The surface this nanobody covers on HupR1, a hydrogenase transcriptional regulatory protein from Gimesia chilikensis, consists mainly of the last helix in the sequence shown, the tail that follows it and a few residues near the start of the chain. Every structure and change in binding described here comes from computation, not measurement.

Target sequence: MNWLILLVDDDPLILKSIRGALRPLEQTGTQIWSCHSAKEAIQILEESPIDLIISDENMGEMKGTELLSWVSGHSPETRRIILTGDHSLSPLIDSHSPAGVDAYLTKPFKNQDVLSIVVWLMTN

Starting nanobody: QLQLVESGGGLVQAGGSMRLSCAASRNIIDYIMGWHRQAPGKQRELVAKIHGGLIYYADSVKGRFTISRDNTKNTVYLQMNSLKVEDTAVYYCAAFNSRTLQLYWGQGTQVTVSS

Predicted starting complex, target first:
Amino acid sequence: MNWLILLVDDDPLILKSIRGALRPLEQTGTQIWSCHSAKEAIQILEESPIDLIISDENMGEMKGTELLSWVSGHSPETRRIILTGDHSLSPLIDSHSPAGVDAYLTKPFKNQDVLSIVVWLMTN
Amino acid sequence: QLQLVESGGGLVQAGGSMRLSCAASRNIIDYIMGWHRQAPGKQRELVAKIHGGLIYYADSVKGRFTISRDNTKNTVYLQMNSLKVEDTAVYYCAAFNSRTLQLYWGQGTQVTVSS
Repeated sequence: MNWLILLVDDDPLILKSIRGALRPLEQTGTQIWSCHSAKEAIQILEESPIDLIISDENMGEMKGTELLSWVSGHSPETRRIILTGDHSLSPLIDSHSPAGVDAYLTKPFKNQDVLSIVVWLMTN
Repeated sequence: QLQLVESGGGLVQAGGSMRLSCAASRNIIDYIMGWHRQAPGKQRELVAKIHGGLIYYADSVKGRFTISRDNTKNTVYLQMNSLKVEDTAVYYCAAFNSRTLQLYWGQGTQVTVSS
């Protein structure tokens, strides 16, 4: 599996946790990149094709949903996940569903849940 | 090793219905289960997949096809309604273990939709 995954979170412990959960994919040839801000993420996406982006929702200057809305316009083939602490999130079928978000991961997360949702989105 | 056996294919008139079954040799709770199809001269394409509470359908079948599973029987189903000639293909059951990254295929079942 030769995907390129971008992790976006200003918390280095969360980045380490997600990378740890995705280690089985790295062992099969997937590359995992990290950055700490939406601005840095946009710069990366402007220069490199990313297969999956996982973004924290709360990153100070720009919300993760705003970043992923931009991603959906710039690179519509890039899969998009929000990492959130909001356990009340359910699929909203009406106009409240954020554009360009393919899935949510709730904190705290288990390694298998992270791996399963990534595999779900990336395999056809 | 996981074994998958499809059944339920055959000949059906356009507008008709058909149900495919895929029996697995082991518990499927940790697998992404899916149906793919390959029409003559075409590449194999994903039709539907299911894992836990997550379900996906290809746009070409959305609203007409329903994937479901019965974990007590280790079986996945594809209910196909309002069939079109374009649905004619060999249908394959697939199982993907998201933990081990192993992929298993059934041998396929022919579905032929006549006008």

Residues are numbered sequentially along each chain, not by an antibody scheme. Each variant is built on the running best, initially the starting design, and compared with it.

What's L54N, in CDR2, likely to do to binding?

Result: Likely diminish it. The binder's L54 rests against the target's W120, and with asparagine there is no reliable bound model. A polar amide is probably a poorer partner for that broad ring.

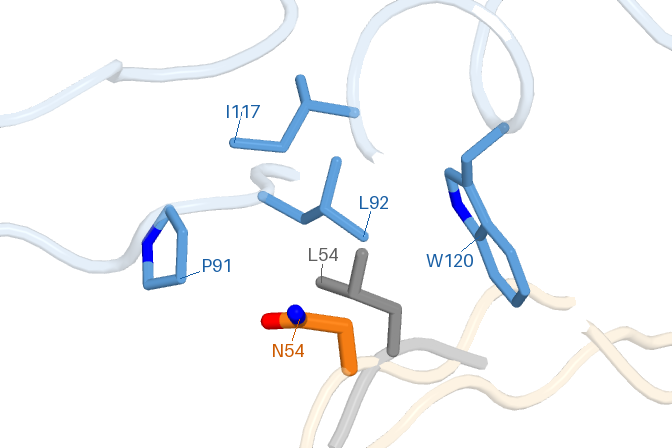
L54N, with the old side chain gray, the new one orange and target residues including L92 and W120 blue. The close-ups each come from a single predicted structure, whose polar contacts are dashed; the description keeps to bonds found in a majority of the models.

Is the CDR2 variant with K49M and L54W predicted to bind more strongly?

Result: No, it is predicted to bind more weakly. Both original side chains touch the target's W120, and K49 also hydrogen-bonds to the backbone of W120 and T123. The variant finds no convincing placement. Methionine cannot make those bonds and tryptophan may crowd the site, but their effects cannot be separated.

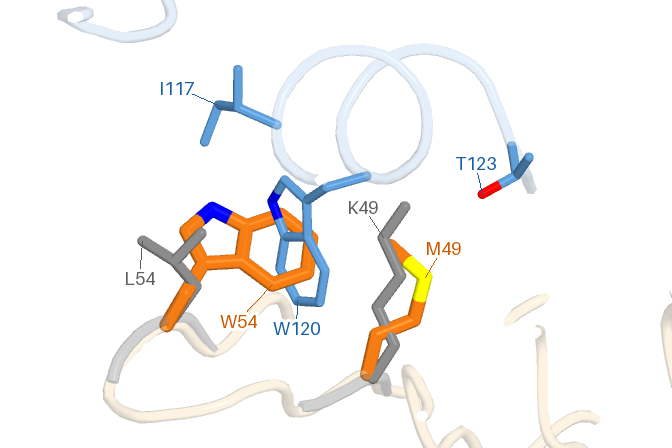
K49M and L54W laid onto the earlier design's pose, beside target I117, W120 and T123.

Does S98N, in CDR3, leave the nanobody binding better or worse than the running best?

Result: Worse, by prediction. The serine hydrogen-bonds to the target's Q112 and S116 and touches V119. Asparagine leaves the bound arrangement uncertain, perhaps because its longer polar group fits poorly against the helix.

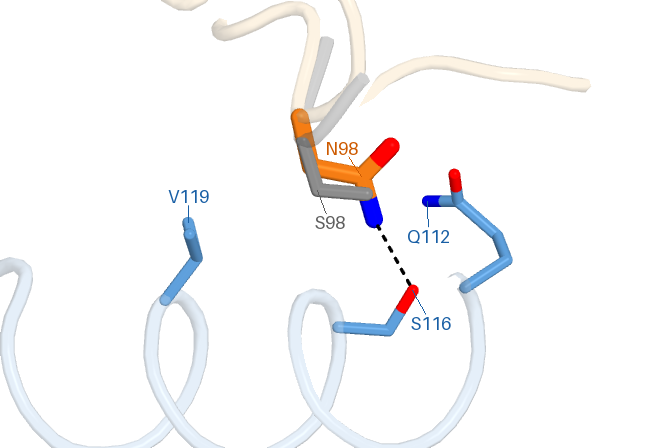
S98N with target Q112, S116 and V119.

What are K49V and I50W together likely to do?

Result: Likely weaken binding. Valine cannot supply lysine's bonds to the target backbone, while tryptophan adds bulk at a CDR2 position that only grazes the target's W120. No dependable complex emerges, and either replacement could be responsible.

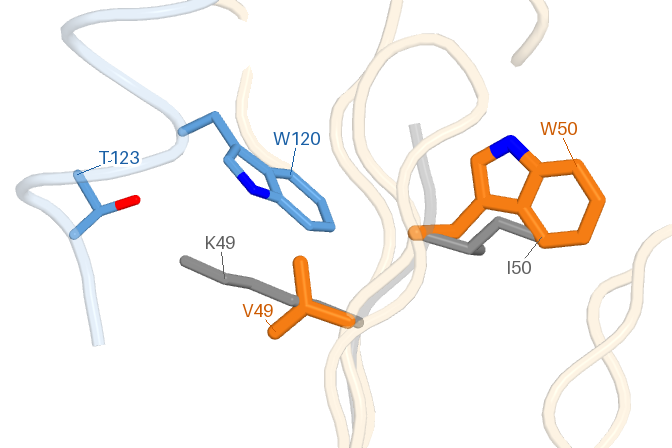
K49V and I50W laid onto the earlier design's pose, beside target W120 and T123.

Is the L101Q variant expected to bind more tightly?

Result: No, weaker binding is expected. This CDR3 leucine lies against the target's M1 and L25. Glutamine, which gives no clear bound model, is probably too polar for that greasy patch.

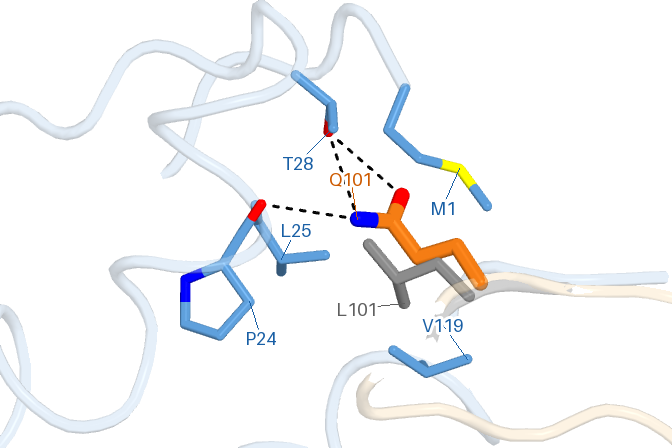
L101Q with target residues including M1, L25 and V119.

With R99N, also in CDR3, is the nanobody predicted to hold the target better or worse than the running best?

Result: Neither; predicted binding is about equal. Arginine leans on the target's Q112, whereas asparagine just brushes Q112 and L115, and the binder's S98 loses its hydrogen bond to Q112. These contacts seem to matter little, and the running best keeps R99.

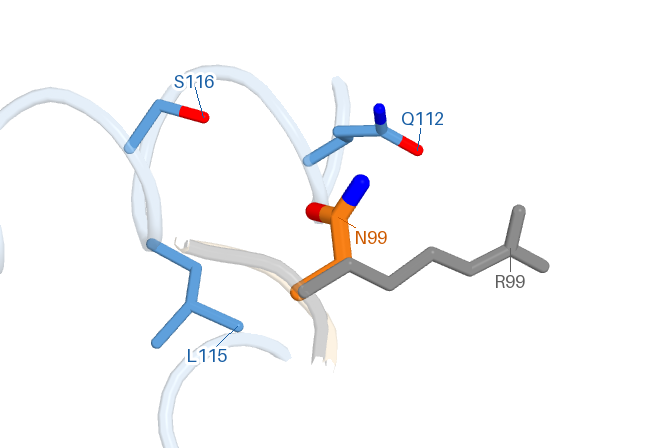
R99N with target Q112, L115 and S116.

How is L101W likely to affect binding?

Result: It likely diminishes it. Leucine's fit against the target's M1 and L25 gives way to an uncertain placement. Tryptophan is hydrophobic too, so size and shape probably matter here as well.

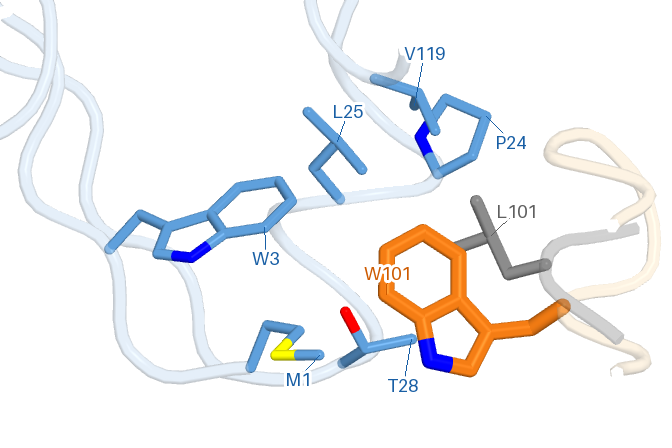
L101W with target residues including M1, W3 and L25.

Is the K49G variant predicted to bind more strongly?

Result: No, the prediction is weaker binding. Glycine removes the chain that lies along the target's W120 and the amine that bonds to its backbone, and no trustworthy complex results. With this replacement made alone, the loss points to the lysine itself.

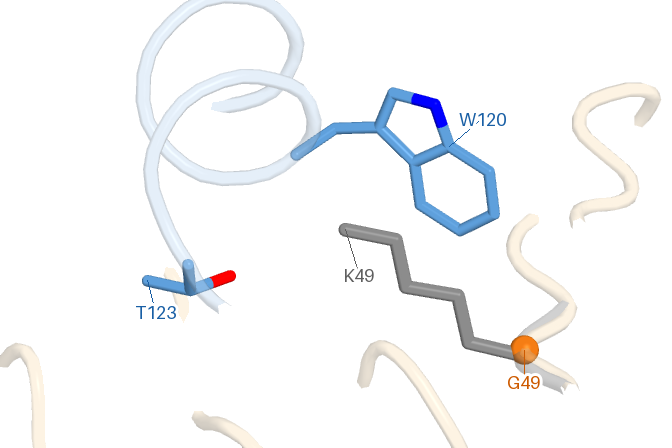
K49G laid onto the earlier design's pose, beside target W120 and T123.

Does the variant with F96S, in CDR3, bind better or worse than the running best?

Result: Predicted to be worse. Phenylalanine touches the target's M1 and V119, while the serine variant has no settled position on the target. A small hydroxyl side chain presumably leaves that nonpolar surface poorly covered.

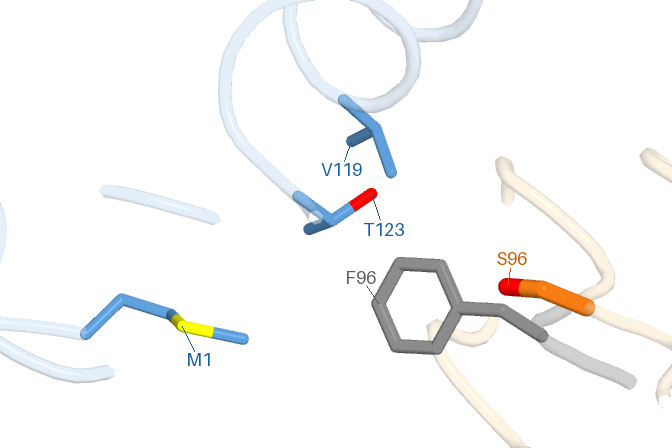
F96S with target M1, V119 and T123.

What's I32T, in CDR1, likely to do?

Result: Likely reduce binding. Isoleucine sits against the target's V119 and W120. Threonine keeps the branching but is smaller and more polar, which may explain why it yields no reliable complex.

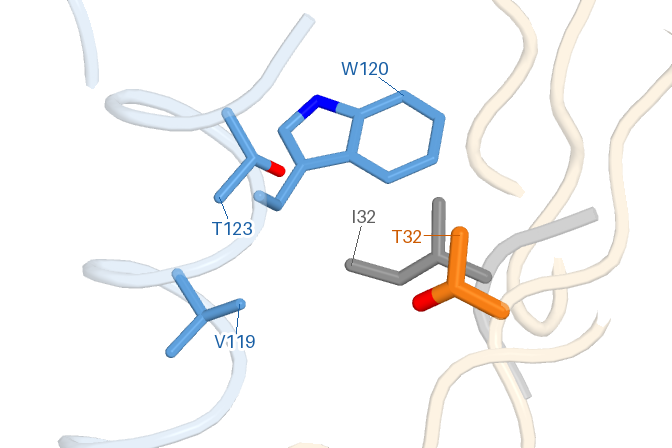
I32T with target V119, W120 and T123.

Is the F96L variant predicted to bind more strongly?

Result: Yes, it is predicted to, and it becomes the running best. Leucine keeps contact with the target's V119 but gives up M1. Meanwhile the binder's L101 gains contact with V119 and S98 loses it. A more compact hydrophobic residue may let CDR3 settle more comfortably.

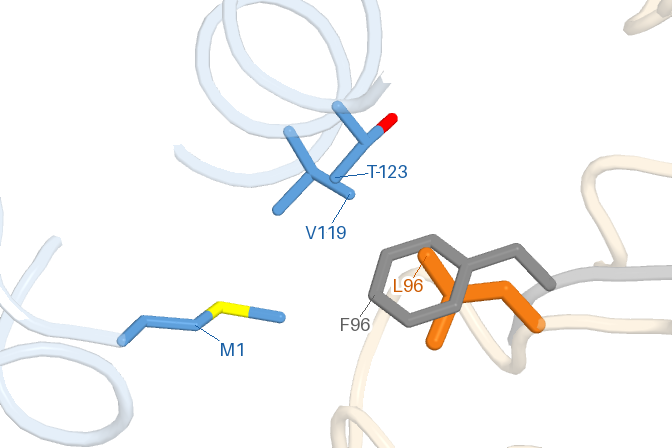
F96L with target M1, V119 and T123.

Does R99Y bind better or worse than the running best?

Result: Neither; the two are modelled as about equal, so R99 stays. Tyrosine rests on the target's Q112 just as arginine does, again suggesting that a positive charge is optional here.

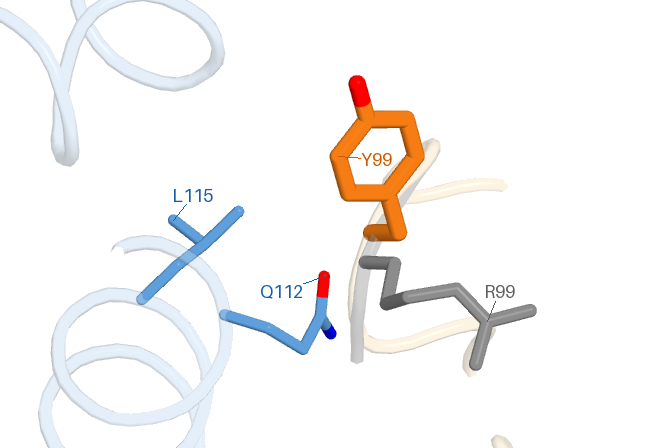
R99Y with target Q112 and L115.

What's L103R, late in CDR3, likely to do to binding?

Result: Likely enhance it greatly, and the replacement is carried forward. Leucine has no lasting contact with the target, but arginine hydrogen-bonds to the backbone of N124, the last target residue shown. A long, positively charged donor plausibly suits that chain end. The binder's S98 also regains target V119, and its L101 trades target P24 for T28.

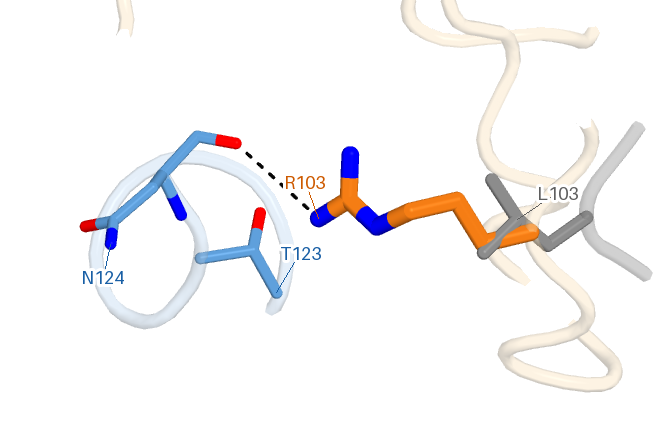
L103R with target T123 and N124.

Is the variant with S98I and R103G expected to bind more strongly?

Result: Yes, stronger binding is expected, and both replacements join the running best. Isoleucine gives up serine's hydrogen bond to the target's Q112 but spreads across L115, S116 and V119. Glycine loses the bond to target N124. Elsewhere, the binder's H51 gains contact with target S116, and its L101 with target W3. Broader nonpolar coverage may outweigh the lost bonds, though neither replacement is tested alone.

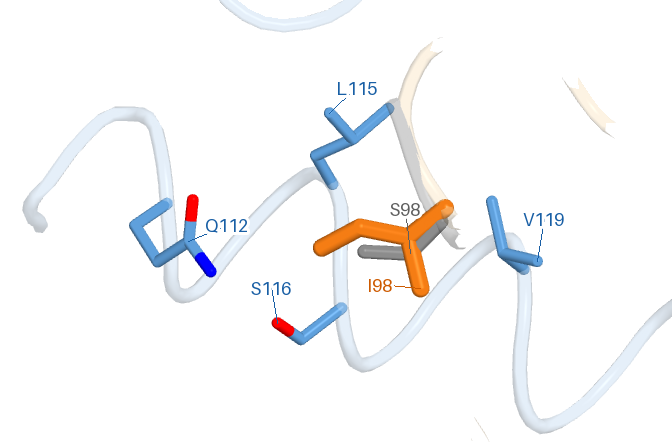
S98I with target Q112, L115, S116 and V119.

Do H51K in CDR2 and T100S in CDR3 leave the nanobody binding the target better or worse than the running best?

Result: Neither; computed binding is comparable, and the pair is not kept. Lysine preserves histidine's contacts with the target's S116 and W120 but lacks its hydrogen bond to S116. At position 100, both threonine and serine merely skim the target's T28.

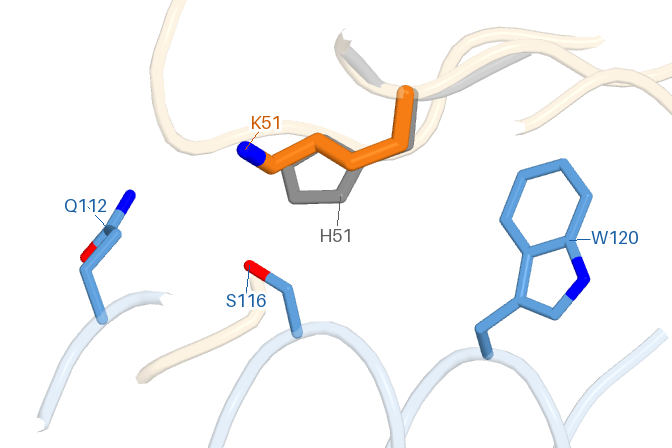
H51K with target Q112, S116 and W120.

What's I50E likely to do to binding?

Result: Likely diminish it. Both side chains hardly reach the target's W120, so the contacts do not explain the result. One possibility is that a charge here disturbs CDR2 itself.

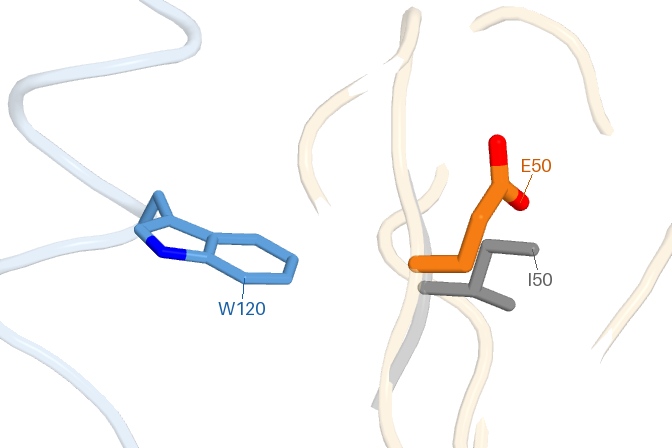
I50E with target W120.

The best design overall carries F96L, S98I and L103G, the last reached by way of arginine. It is predicted to bind far better than the starting nanobody, and its interface is modelled with confidence.

Final nanobody: QLQLVESGGGLVQAGGSMRLSCAASRNIIDYIMGWHRQAPGKQRELVAKIHGGLIYYADSVKGRFTISRDNTKNTVYLQMNSLKVEDTAVYYCAALNIRTLQGYWGQGTQVTVSS

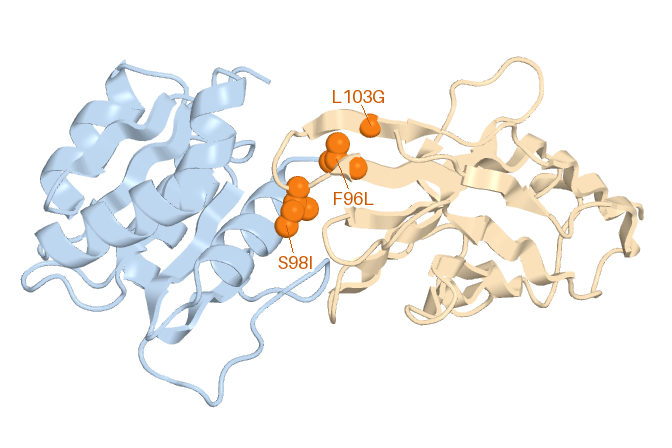
The final complex, with the target pale blue, the binder pale orange and side chains that differ from the start as orange spheres.

The predictions favor a binder that surrounds the target's V119 and W120 with well-fitted hydrophobic groups. The binder's I32 touches both, while H51, L54 and Y56 gather around W120. K49 adds hydrogen bonds to the target backbone, and every variant lacking it fares worse. Its neighbour I50 is best left alone despite making little contact.

In CDR3, the predictions favor medium-sized aliphatic side chains: leucine at 96, which ends up against target T123, and leucine at 101, against target M1, W3, L25 and V119. Isoleucine at 98 lies along the helix and is favored in combination with glycine at 103. With serine at 98, arginine at 103 does far better than leucine. Position 99 is permissive, accepting arginine, asparagine or tyrosine. The replacements to avoid are polar ones at 32, 54, 96 and 101, asparagine at 98, glutamate at 50 and a ring as large as tryptophan at 101.